# Side-chain choices in a minibinder against an Aliarcobacter tubulin/FtsZ protein

The starting design was an 87-residue minibinder that set its first two helices against a tubulin/FtsZ GTPase domain-containing protein from Aliarcobacter. All structures and binding outcomes described here were computed, and none was measured in an experiment.

Target sequence: MKKITIVGLGNMGLNFINSVNKDFKKNISDIEINSLLLIPKELDKDFIINNIQKNHQIFVVAGLGGSTSNALIELVDILKRIDINPNVIVLKPFAFEGKEKVELANSVIEKLNDSLNNLKIFDNNDIDSLGDKNLPMKEMFTLMDKNIFEFIIKKASM

Starting binder: SKAEDQAAMIKKLIGIARGAIKHGLEVEAVKLVIKLLVIEVKPFEKDEGPDNAEVLKFKKQALEIIKAAEKKYGIDLSDFIKELFNN

Here is the predicted structure of the unmutated complex.
Amino acid sequence: MKKITIVGLGNMGLNFINSVNKDFKKNISDIEINSLLLIPKELDKDFIINNIQKNHQIFVVAGLGGSTSNALIELVDILKRIDINPNVIVLKPFAFEGKEKVELANSVIEKLNDSLNNLKIFDNNDIDSLGDKNLPMKEMFTLMDKNIFEFIIKKASM
Amino acid sequence: SKAEDQAAMIKKLIGIARGAIKHGLEVEAVKLVIKLLVIEVKPFEKDEGPDNAEVLKFKKQALEIIKAAEKKYGIDLSDFIKELFNN
């Protein structure tokens, strides 16, 4: 049986883990799915070491553009020091959030591309093209999260 | 509650849209936030009724935002206005 841990970082990560645990994982019987939530301002190396299972494939999920952006780099560094090469999945901010958030997100992506083999980028700016026209925003975000989850399951099943 | 969560999202989108126009963000970024704002006001109207004071306030604010964007960027957003008022 394949074994994965989904590490949610920050608010986007929390919301994603909640959707996985309450809904998405119910249709998955051939993969063991664990969840870990990390708080960006309080990354605790000992907590991470004690709660990360090295025999699991590790998937880190984070939204970029805010305070989580730099914490993600720190988290990847911690995982690499304990010989974990995570699959990192990031969600780019909306362009309407402003140039500073977009530039921070792009800077983090460049740093991660230099040091990771397994970086996957999703983009909030595509949200209105994910499904049928005129979906409420809540349903659009759910569809984005479902697309992220489907990528994780496909990658884990390789 | 559901209605309070919807109203909070609409207020947030109004603030974001006003800021995006004020700071002169790219036209496609401004159009996307206006599109999302219009999308959220429609189900709120259906839940609260067309004569609800908060619905009327949100529609007025969204219209002012659309008009400000049309003026600043020299673009036609009449389809958003039609959608906002069921025209």
């Amino acid at each position: 049986m394949k074994k994965i841990t989904i590490v949610g970082l920050g608010n986007m990560g929390l919301n994603f883990i909640n959707s996985v645990n309450k809904d998405f994982k119910k249709n998955i019987s051939d993969i063991e799915i664990n969840s870990l939530l990390l708080i960006p301002k309080e990354l605790d190396k000992d907590f991470i070491i004690n709660n990360i299972q090295k025999n699991h494939q590790i998937f880190v999920v984070a939204g970029l553009g805010g305070s989580t952006s730099n914490a993600l780099i720190e988290l990847v560094d911690i995982l690499k020091r304990i010989d974990i090469n995570p699959n990192v999945i990031v969600l780019k901010p909306f362009a309407f959030e402003g140039k500073e958030k977009v530039e921070l997100a792009n800077s983090v992506i460049e740093k991660l591309n230099d040091s990771l083999n397994n970086l996957k980028i999703f983009d909030n700016n595509d949200i209105d093209s994910l499904g049928d026209k005129n979906l409420p925003m809540k349903e659009m975000f759910t569809l984005m999260d479902k697309n992220i989850f489907e990528f994780i399951i496909k990658k884990a099943s390789m | 509650s559901k209605a309070e969560d919807q109203a909070a999202m609409i207020k947030k989108l109004i603030g974001i849209a006003r800021g995006a126009i004020k700071h002169g963000l790219e036209v496609e970024a401004v159009k996307l936030v206006i599109k999302l704002l219009v999308i959220e006001v429609k189900p709120f109207e259906k839940d609260e009724g067309p004569d609800n004071a908060e619905v009327l306030k949100f529609k007025k604010q969204a219209l002012e935002i659309i008009k400000a964007a049309e003026k600043k960027y020299g673009i036609d957003l009449s389809d958003f206005i039609k959608e906002l008022f069921n025209n």

Binder residues I16, L25, A29, L32, V33 and L36 gathered around target F96, while binder M9, L13, L36 and E40 touched target M137. Binder K35 formed a salt bridge with target D128, and binder E40 made a hydrogen bond to the backbone of target M137.

Each variant carried one binder mutation and was compared with the parent sequence, meaning the best design up to that point.

## 1. K35S

In helix 2, binder K35 lay against target D128 and paired with its charge. With serine there, the variant ranked lower and could not be placed reliably on the target. Serine is short and neutral, so the loss of the salt bridge was the likely cause.

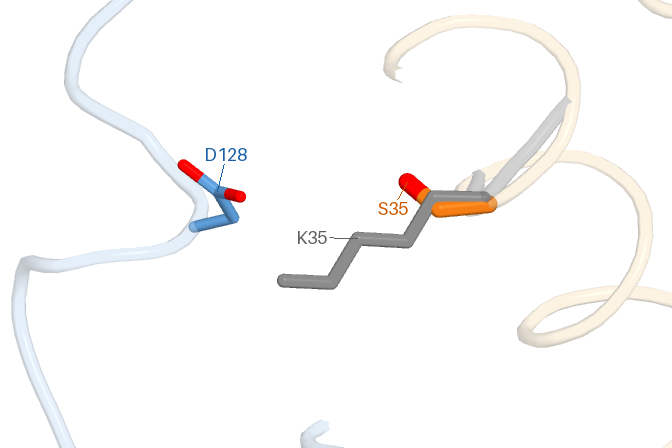
K35S overlaid on the parent pose, with the old side chain gray, the new one orange and target D128 blue. The close-ups each come from a single predicted structure, whose polar contacts are dashed; the text counts only contacts that most of the models share.

## 2. L32Y

Tyrosine replaced binder L32, a helix 2 residue that touched target F94, F96 and D128. Predicted binding was reduced. No dependable binding geometry emerged, but a rigid ring may have been too large for the space that leucine filled.

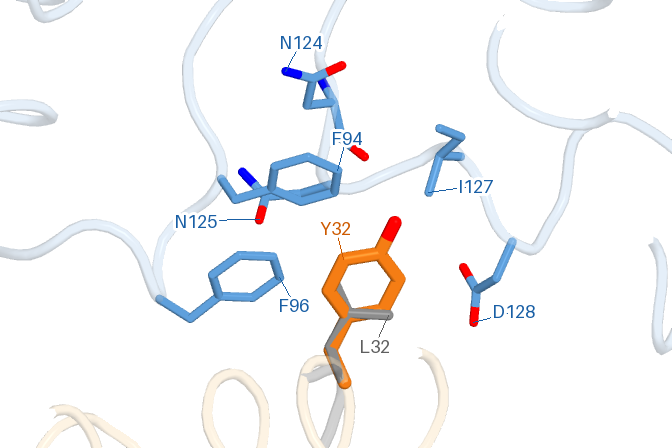
L32Y overlaid on the parent pose, among target residues including F94, F96 and D128.

## 3. L32F

The same leucine, beside target F94, F96 and D128, was changed to phenylalanine. This variant also ranked worse, and its placement was uncertain. Since phenylalanine lacks tyrosine's hydroxyl, the shared ring was the more plausible problem. L32 was retained.

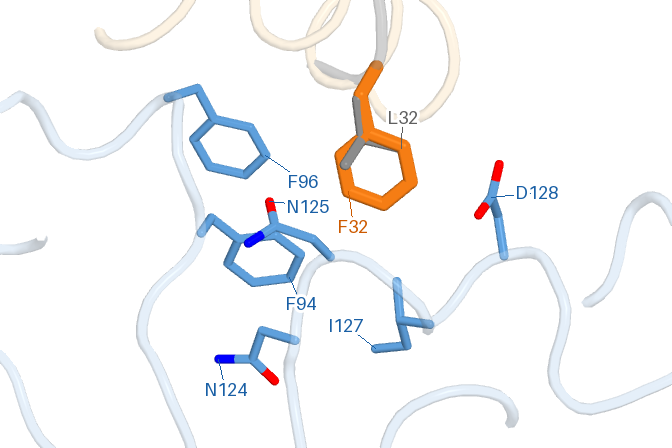
L32F overlaid on the parent pose, among target residues including F94, F96 and D128.

## 4. H23E

Binder H23, in helix 1, had no consistent contact with the target and was changed to glutamate. Predicted binding was improved, and H23E entered the parent sequence. The glutamate found no steady partner either, so direct contacts did not explain the gain.

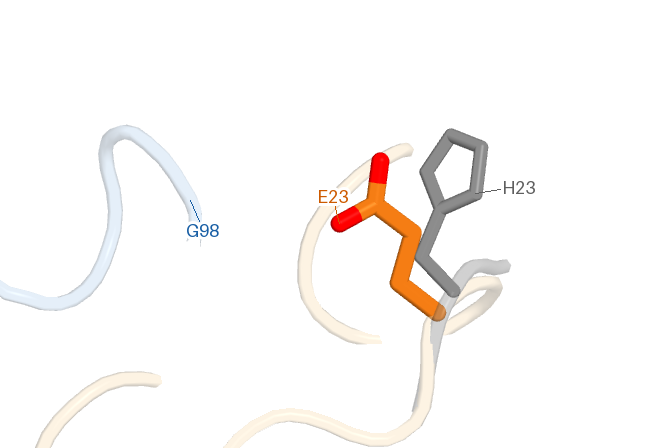
H23E shown with target G98.

## 5. E23Y

Binder E23, still without a regular partner, was next replaced by tyrosine. The change was computed to be strongly unfavorable, and glutamate stayed. No reliable complex was available to show why, though the position evidently mattered even without steady contacts.

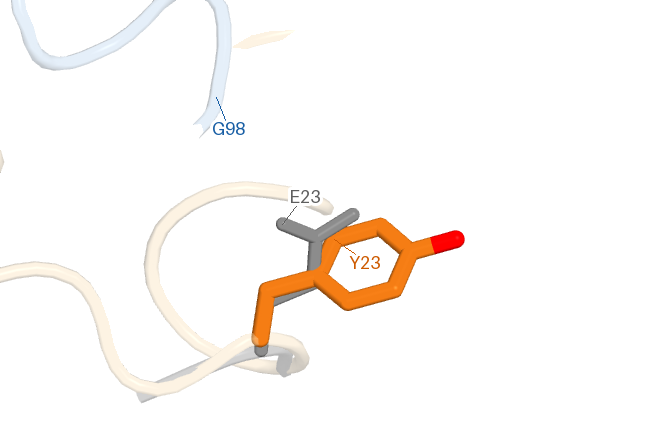
E23Y overlaid on the parent pose, with target G98.

## 6. L36F

In the parent sequence, L36 of helix 2 touched target F94, F96, M137 and M140. Phenylalanine left predicted binding essentially unchanged and was not adopted. The ring kept those neighbors and reached target I127, while binder M9 lost contact with target M137. The gain and loss may have offset each other.

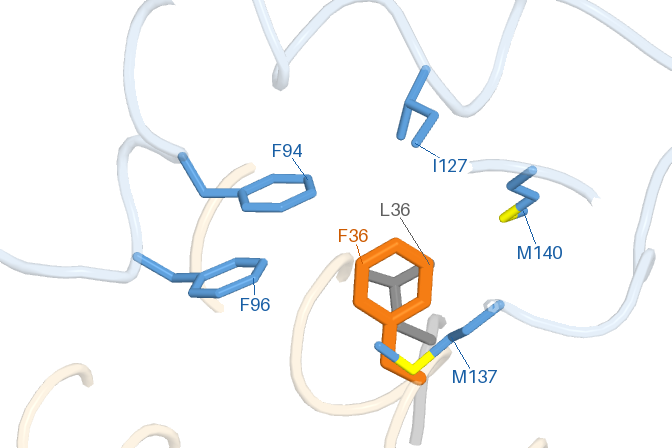
L36F with target F94, F96, I127, M137 and M140.

## 7. V33W

Binder V33, in helix 2, rested against target F96. Tryptophan at this position ranked far lower and left the binder without a convincing placement. Its large indole ring probably crowded the space occupied by target F96.

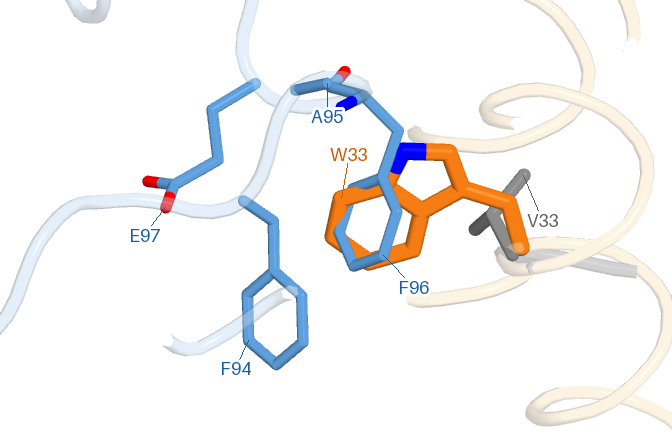
V33W overlaid on the parent pose, with target F94, A95, F96 and E97.

## 8. E40Q

Glutamine replaced binder E40, the helix 2 residue that touched target M137 and hydrogen-bonded to its backbone. The variant ranked worse. Yet Q40 bonded to the backbones of target L135 and M137 and touched target P136 and M137, so the contacts alone did not explain the drop. A charged carboxylate may have been a better hydrogen-bond acceptor here than a neutral amide.

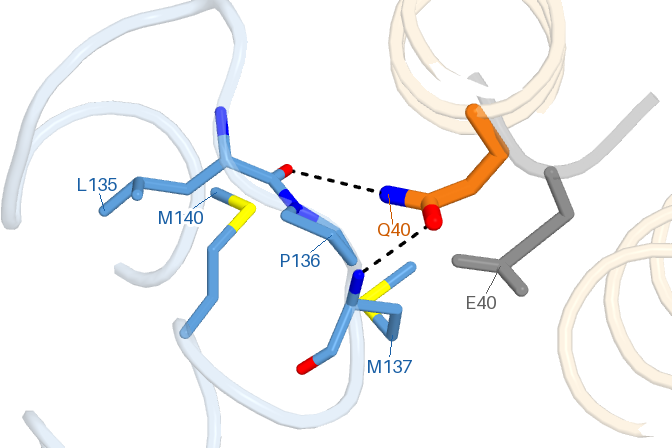
E40Q with target L135, P136, M137 and M140.

## 9. I16Y

Binder I16, which met target F96 from helix 1, was changed to tyrosine. Predicted binding was greatly improved, and I16Y joined H23E in the parent sequence.

Y16 kept the contact with target F96, and also lay against target E97 and hydrogen-bonded to it. Binder E23 now reached target K99. Tyrosine probably suited this spot because it offered a ring to a nonpolar neighbor and a hydroxyl to an acidic one.

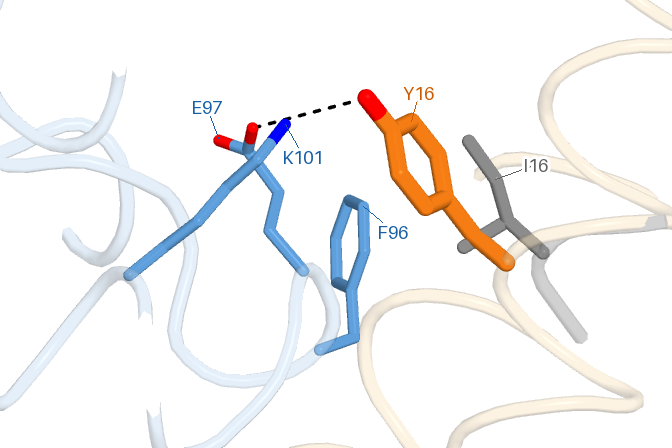
I16Y with target F96, E97 and K101.

## 10. V33W

With Y16 in place, tryptophan was again substituted for binder V33, which still touched target F96. Predicted binding was sharply reduced, and again no trustworthy arrangement was found. The same result in both backgrounds suggested a lack of room around position 33.

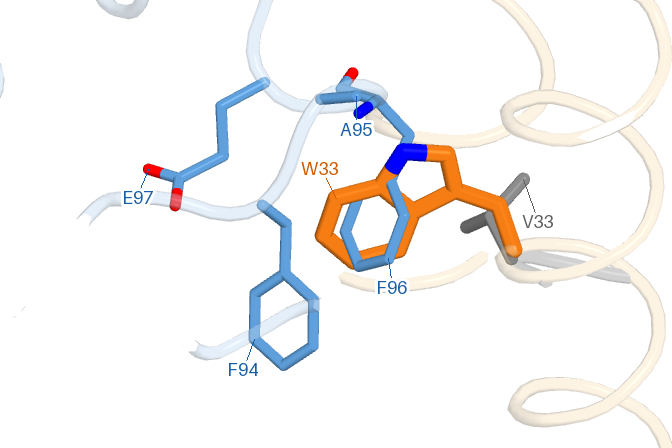
V33W overlaid on the pose of the Y16 parent, with target F94, A95, F96 and E97.

## 11. E23K

Binder E23 by now lay against target K99 and hydrogen-bonded to its backbone. Reversing the charge with lysine was computed to be unfavorable. K23 held no steady contact, and the hydrogen bond from binder Y16 to target E97 also disappeared. A lysine side chain cannot accept a hydrogen bond as glutamate does, and target K99 may have repelled it.

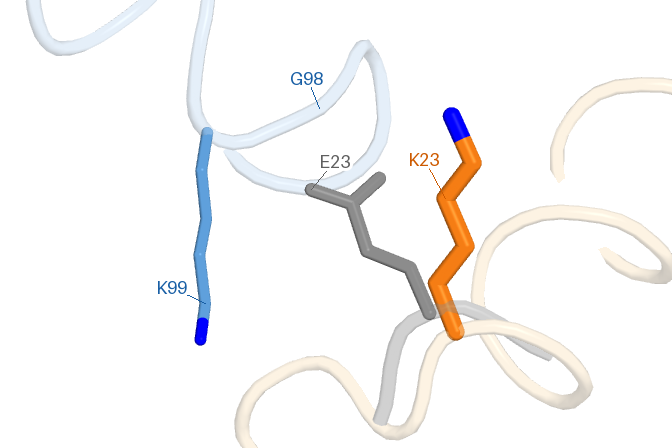
E23K with target G98 and K99.

## 12. Y16R

Arginine replaced binder Y16, which touched target F96 and E97 and hydrogen-bonded to the latter. The variant ranked lower. R16 still met target F96 and formed a salt bridge with target E97, but it came close to the positive charge of target K101. Binder L25 gained contact with target G98, while binder E23 lost target K99. Repulsion and the missing aromatic ring may together have outweighed the salt bridge.

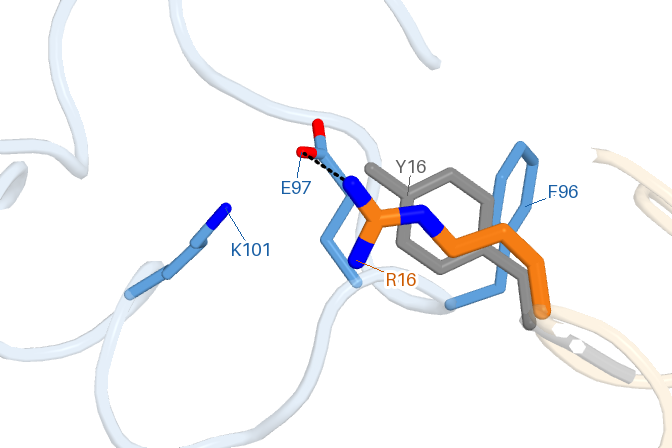
Y16R with target F96, E97 and K101.

## 13. E40L

Binder E40, still against target M137 and bonded to its backbone, was changed to leucine. This variant ranked far worse. L40 made no lasting contact, and the interface shifted. Binder L13 gained target F96, binder I39 moved from target N134 to M137, and binder M9 and E23 lost target M137 and K99, respectively. Glutamine had kept the backbone hydrogen bond and cost less, which suggested that this bond helped to position the binder.

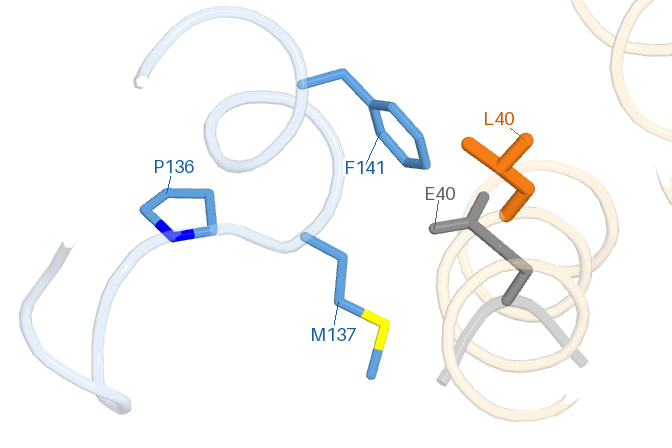
E40L with target P136, M137 and F141.

## 14. L36E

Glutamate took the place of binder L36 among target F94, F96, M137 and M140. The mutation was computed to be highly unfavorable, and the binding geometry was uncertain. Burying a charge among nonpolar side chains is costly, which could explain why this site accepted phenylalanine but not glutamate.

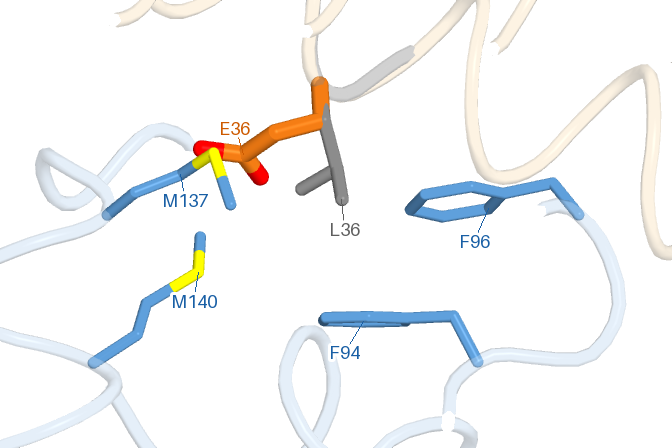
L36E overlaid on the parent pose, with target F94, F96, M137 and M140.

## 15. P43H

Binder P43, in helix 2, made no regular contact with the target. With histidine there, the variant ranked higher and became the parent sequence. H43 hydrogen-bonded to the backbone of target N134 and rested on target P136, which binder E40 now touched too. The gain probably came from engaging this target loop, although removing a proline may also have steadied the helix.

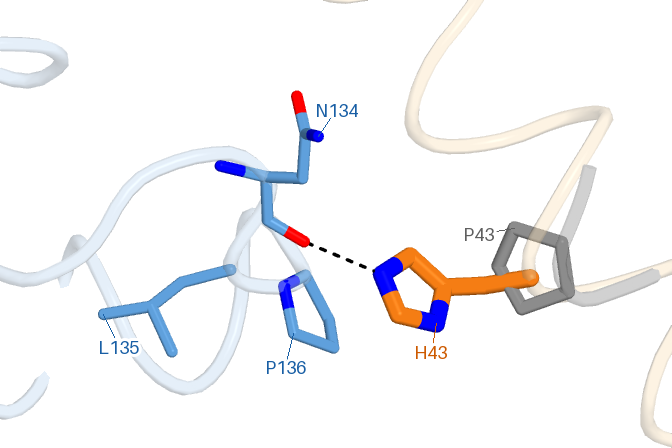
P43H with target N134, L135 and P136.

## 16. Q6L

Leucine replaced binder Q6, a helix 1 residue with no steady target partner. Predicted binding was about unchanged, and Q6 was kept. L6 touched target P136, binder D5 formed a salt bridge with target K138, and binder K35 gained packing against target D128. Why these additions brought no clear benefit was not evident from the contacts.

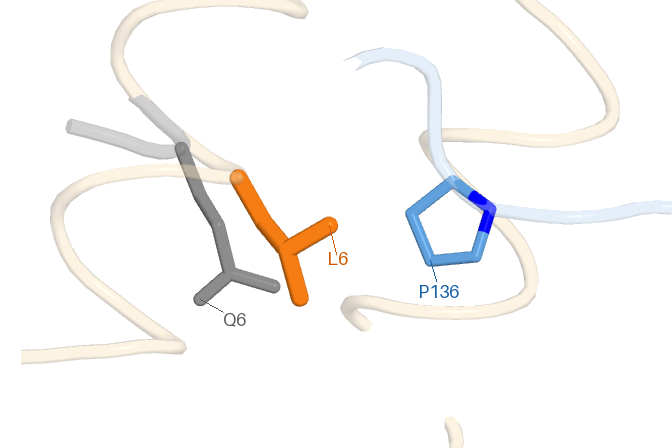
Q6L with target P136.

## The final design and what the target favored

The best design carried I16Y+H23E+P43H. It ranked far higher than the start, and its interface was predicted with confidence.

Final binder: SKAEDQAAMIKKLIGYARGAIKEGLEVEAVKLVIKLLVIEVKHFEKDEGPDNAEVLKFKKQALEIIKAAEKKYGIDLSDFIKELFNN

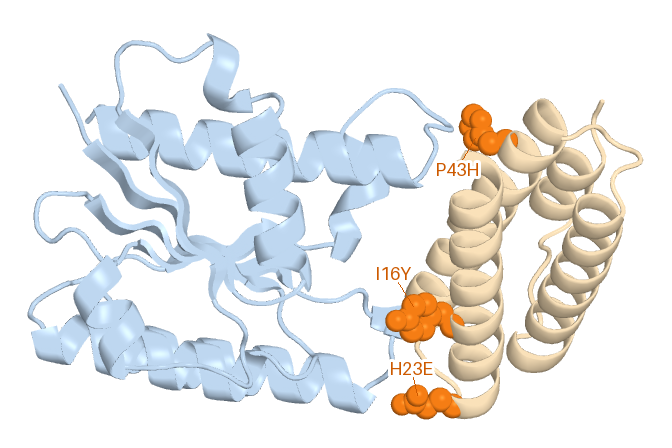
The final complex, with the target pale blue, the binder pale orange and the I16Y+H23E+P43H side chains as orange spheres.

The predictions favored a closely fitted nonpolar surface around target F96 and M137. On the binder, this meant leucine at 32, a small side chain such as valine at 33, and leucine or phenylalanine at 36. Binder M9, L13, A20, L25, A29 and I39 also lined the interface but were not varied.

Around that core, the predictions favored specific polar partners: tyrosine at 16 for target F96 and E97, lysine at 35 for target D128, and binder E23, E40 and H43 for the backbones of target K99, M137 and N134, respectively. They disfavored aromatic rings at 32, tryptophan at 33, a buried acid at 36, serine at 35 and arginine at 16, as well as every tested replacement for the glutamates at 23 and 40.